# Nanobody mutants against a CSD domain-containing protein

The target, a CSD domain-containing protein: MQQGTVKWFNAKKGYGFISDAEGNDVFVHFSALNMDGFKELKDGESVEFEVVQGEKGPQAANVNRIS

The starting nanobody, numbered sequentially like the target: EVQLVESGGGVVQPGGSLRLSCAASGFTDGTIMNYWYRQAAGIERELIASISYNGVIEYVDSVKGRFTISRDNSENTMYLQMNSLRAEDTGLYYCAKALLRRDPDRPGKLTITEVWGQGTLVTVSS

All structures and binding effects here are computed, not measured.

## I32Y + L100W

What does I32Y + L100W do to the starting design, the first baseline? Computed binding goes down. Binder I32 lies against target Y15 and F27, and binder L100 against F17 and F27, but the mutant cannot be placed reliably. The larger rings may crowd this aromatic patch, though neither mutation can be singled out.

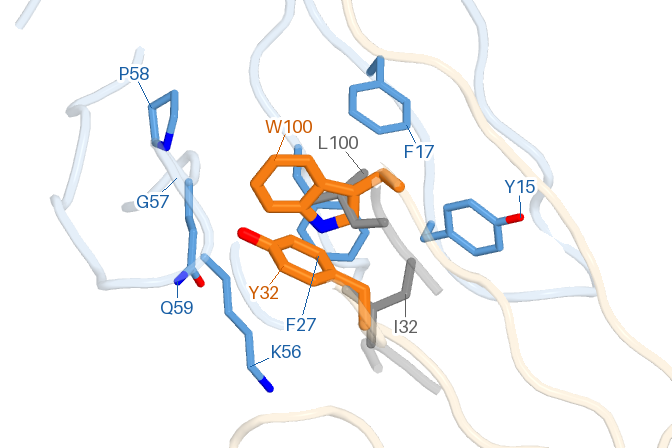
I32Y + L100W near target Y15, F17 and F27, with old side chains in gray, new ones in orange and target residues in blue. The close-ups each come from a single predicted structure, whose polar contacts are dashed; some don't hold up in repeat predictions, and the text doesn't count them.

## L100E

How does L100E fare? It is predicted to weaken binding. Leucine's contacts with target F17 and F27 give way to an uncertain binding position, probably because two phenyl rings offer a carboxylate little in return for shedding its water.

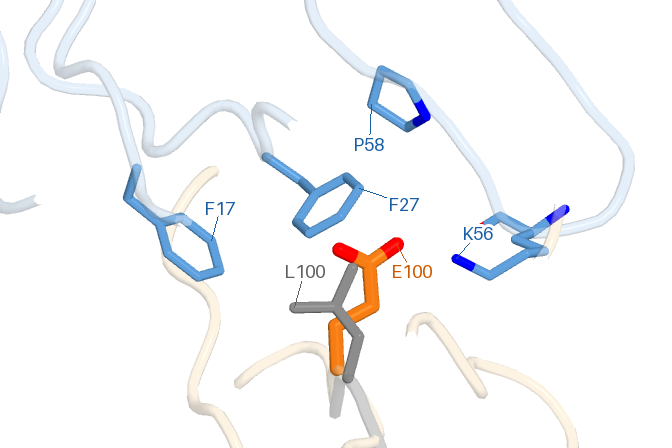
L100E beside target F17 and F27.

## L100I

And what about L100I? Computed binding stays about level, so the baseline keeps leucine. Isoleucine touches the same target rings, F17 and F27, suggesting that a nonpolar side chain of this size suits them with either branching pattern.

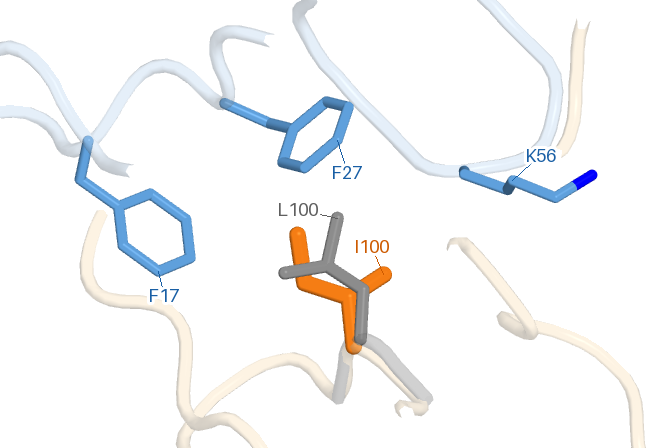
L100I with target F17, F27 and K56.

## S52D + E114A

What follows from S52D + E114A? The modelled interaction gets much weaker. In the baseline, binder S52 touches target H29, while binder E114 forms a salt bridge with K13 and a hydrogen bond with Y15. Alanine can make neither bond, but with no dependable structure for the mutant, the aspartate's share remains unknown.

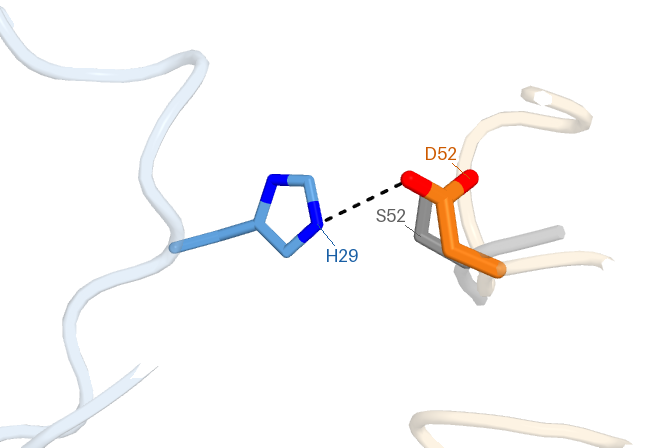
S52D next to target H29.

## Y53R + E58F

Which way does Y53R + E58F move computed binding? It goes down. Binder Y53 had rested on target F27, K56 and Q59, hydrogen bonding to the last, and binder E58 on F30. The mutant's placement is unclear. Arginine might be repelled by target K56, although the phenylalanine could also contribute.

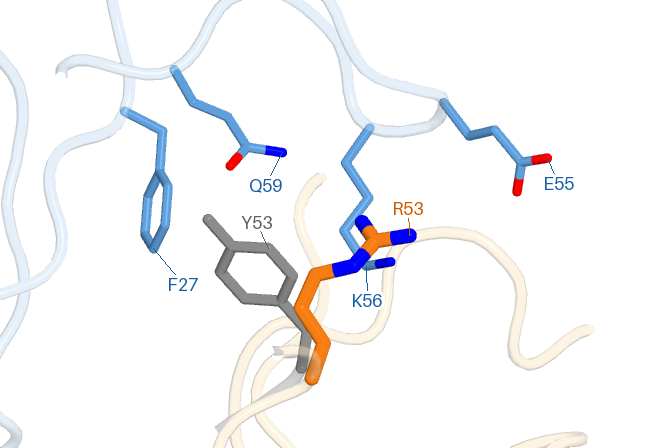
Y53R laid onto the baseline's pose, near target F27, K56 and Q59.

## L110Y

What is the effect of L110Y, in CDR3? It is predicted to strengthen binding, and this mutant becomes the baseline. Tyrosine keeps leucine's contact with target F17 and its backbone hydrogen bond to D25, while trading packing against D25 for P58. Aromatic rings often sit well against proline, which may explain the gain.

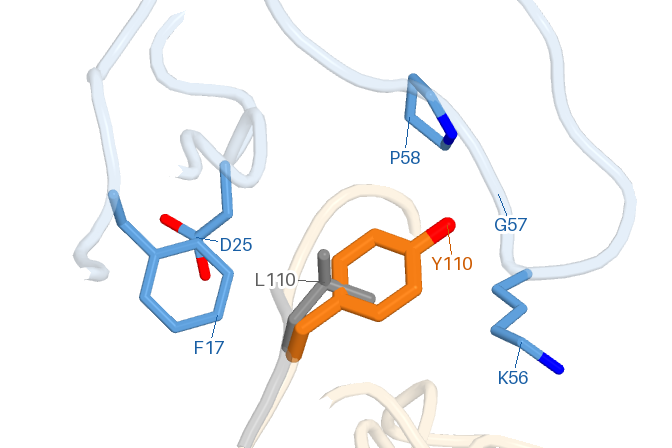
L110Y among target F17, D25 and P58.

## Y53R + I112Q

How does Y53R + I112Q compare with this baseline? Computed binding drops sharply, and no reliable arrangement of the complex emerges. Besides losing its Y53 ring, the binder gives up I112, which nestles against target W8, Y15 and F17. A polar amide plausibly suits those rings poorly, though the loss belongs to the pair.

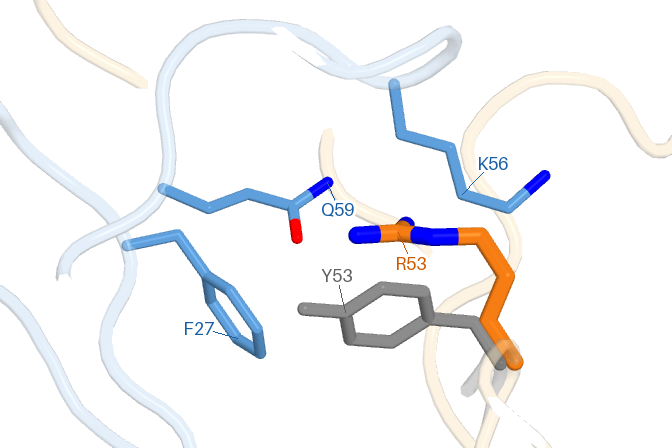
Y53R superimposed on the baseline's pose, with target F27, K56 and Q59.

## K109R

Where does K109R leave the modelled interaction? It is essentially unchanged, and lysine stays. Both side chains hydrogen bond to the backbone of target G23. Arginine also sits near the like charge of target K7, and binder Y110 picks up contact with D25, with no evident net effect.

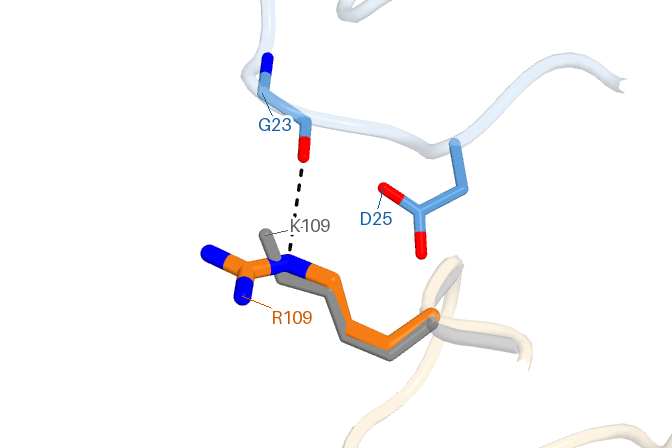
K109R near target G23 and D25.

## G108H

What happens when G108H adds a side chain? Computed binding goes down. The main-chain hydrogen bond with target D25 survives and histidine adds contact with N24, so the contacts do not explain the loss. The loop may depend on glycine's flexibility.

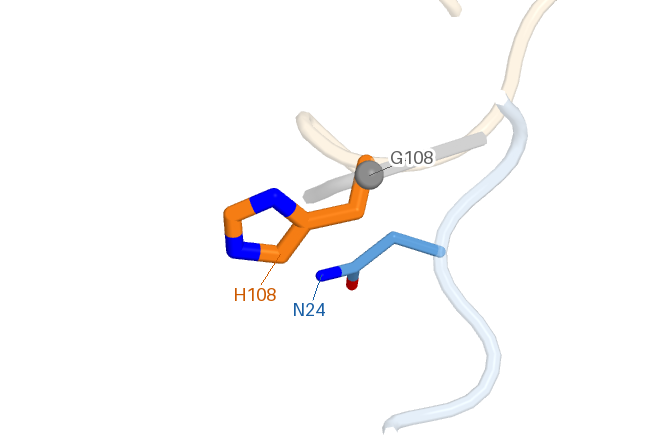
G108H beside target N24.

## M33E + E58R

What comes of M33E + E58R? The modelled interaction gets stronger, and both mutations are carried forward. Binder E33 keeps methionine's contact with target Y15 and adds a hydrogen bond to H29. Where binder E58 touched only F30, arginine also reaches F38 and hydrogen bonds to the target backbone at A11 and K12. These bonds may account for the gain.

Nearby, binder Y53 shifts its packing from target F27 and Q59 to H29, binder S52 now hydrogen bonds to H29, and binder I32 reaches K56.

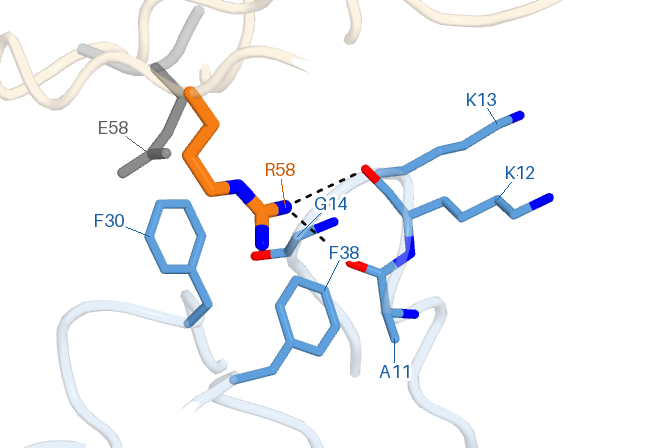
E58R with target A11, K12, F30 and F38.

## S52A + Y53W

How does the design respond to S52A + Y53W, in CDR2? Computed binding goes up, making this the baseline. Alanine replaces serine's hydrogen bond to target H29 with packing. Tryptophan gives up tyrosine's bond to Q59 but spans target F27, H29 and K56. Binder E33, V56 and I112 also gain packing against H29, S31 and F27, respectively. Broader surface contact seems to outweigh the lost bonds, though the two mutations cannot be separated.

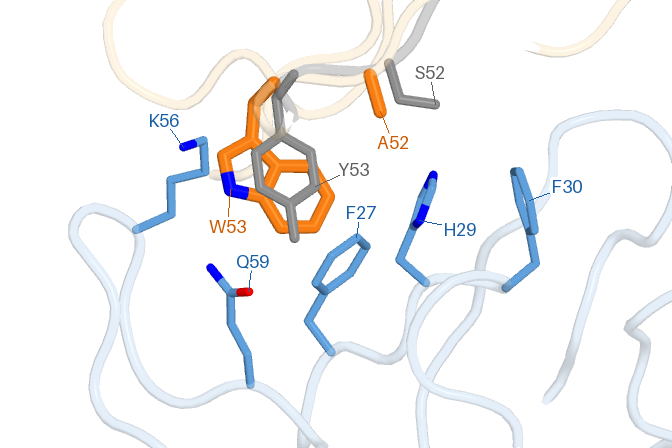
S52A + Y53W near target F27, H29 and K56.

## Y35E + I112Q

What does Y35E + I112Q do? It is predicted to weaken binding greatly. Binder Y35 lay along target K13 and hydrogen bonded to its backbone, whereas glutamate only grazes K13 and Y15. Binder I112 met target W8, Y15, F17 and F27, whereas glutamine retains just Y15. Lost packing at both sites is a likely cause.

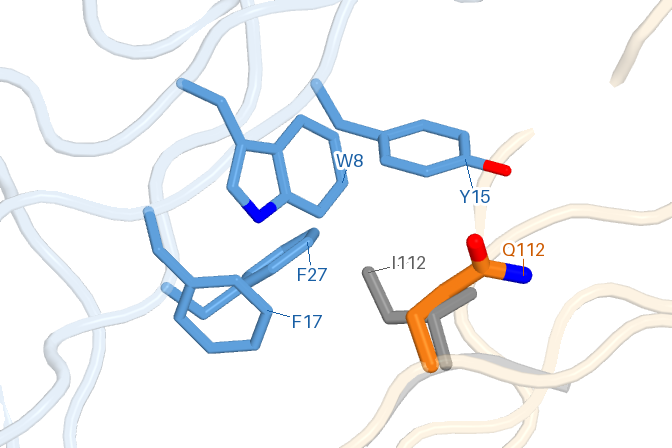
I112Q with target W8, Y15, F17 and F27.

## Y35K + K109R

What is the result of Y35K + K109R? The modelled interaction gets weaker. Binder K35 hydrogen bonds to target Y15 in place of tyrosine's hold on K13. Binder position 109 remains near target K7 but loses its bond to G23, and binder R58 loses its bonds to A11 and K12. Since K109R alone was neutral, Y35K is the likelier cause, although the baseline has changed in between.

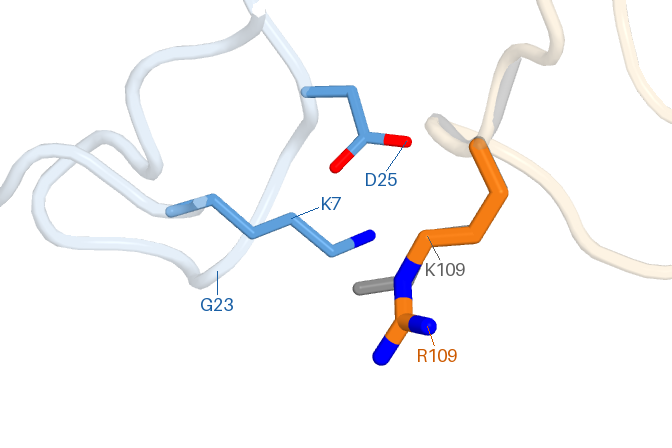
K109R alongside target K7, G23 and D25.

## R58E

What if R58E restores the starting glutamate? Computed binding falls steeply, and the binder's position becomes uncertain. Arginine had covered target F30 and F38 while donating hydrogen bonds to the backbone of A11 and K12, which a carboxylate cannot do. This single mutation shows that R58 matters in this baseline, although earlier designs could dock with glutamate there.

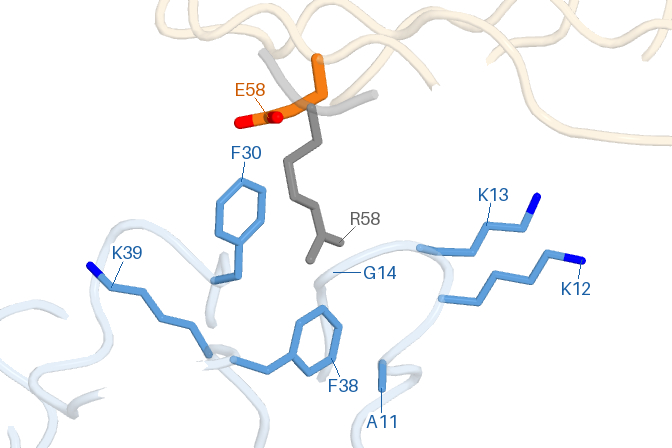
R58E near target A11, K12, F30 and F38.

## I32P + Y35W

How does I32P + Y35W turn out? The modelled interaction gets far weaker. Of isoleucine's contacts with target Y15, F27 and K56, proline keeps only F27. Tryptophan leans on Y15 instead of holding K13, and binder R58 loses its bonds to the target backbone. Proline may distort CDR1, or the larger ring may fit poorly.

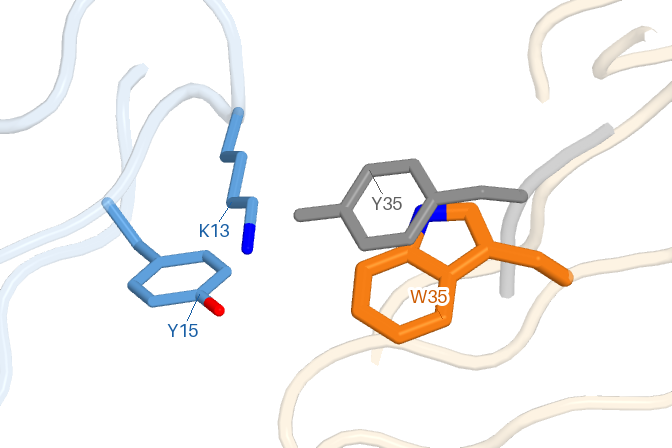
Y35W beside target K13 and Y15.

## I32N + Y110F

What changes with I32N + Y110F? Computed binding goes down by a large margin. Asparagine makes no lasting contact where isoleucine touched target Y15, F27 and K56. Binder F110 keeps tyrosine's contacts and adds packing against target D25, K56 and G57. That points toward I32N as the cause, though neither mutation is tested alone.

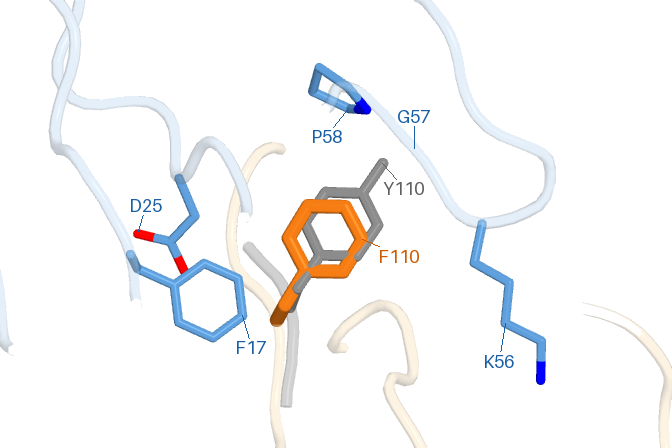
Y110F among target F17, D25, K56, G57 and P58.

## L110Y + M33E + E58R + S52A + Y53W

The best design of the series carries these five mutations and is predicted to bind far more strongly than the start.

Its sequence: EVQLVESGGGVVQPGGSLRLSCAASGFTDGTIENYWYRQAAGIERELIASIAWNGVIRYVDSVKGRFTISRDNSENTMYLQMNSLRAEDTGLYYCAKALLRRDPDRPGKYTITEVWGQGTLVTVSS

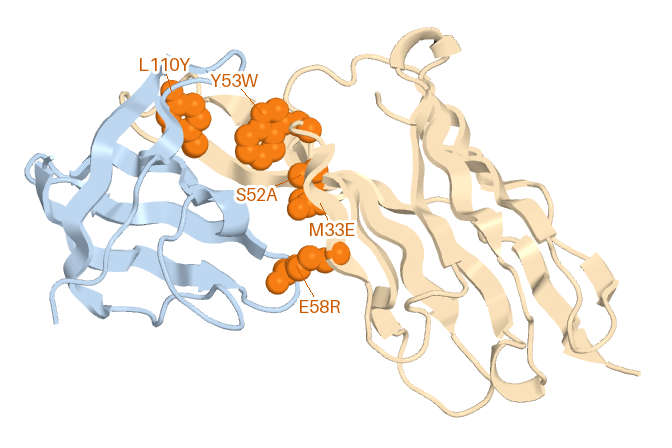
The final complex, with the target in pale blue, the binder in pale orange and side chains that differ from the start as orange spheres.

The predictions favor a binder that covers the target's aromatic face, W8, Y15, F17 and F27, with medium-sized nonpolar side chains: isoleucine at 32 and 112, and leucine or isoleucine at 100. They favor rings at the edges of that face, with binder Y110 against target P58 and binder W53, together with A52, against H29.

Around this core, the favored design has R58 reaching the target backbone at A11 and K12, E33 bonding to target H29, and Y35 and E114 holding target K13. Of these, only R58 is tested alone.

The predictions argue against glutamate at binder position 58 or 100, and against histidine in place of G108. Paired mutations also suggest avoiding polar replacements for I32 and I112, proline at 32, bulky rings at 32 and 100, arginine at 53, and the loss of Y35 or E114.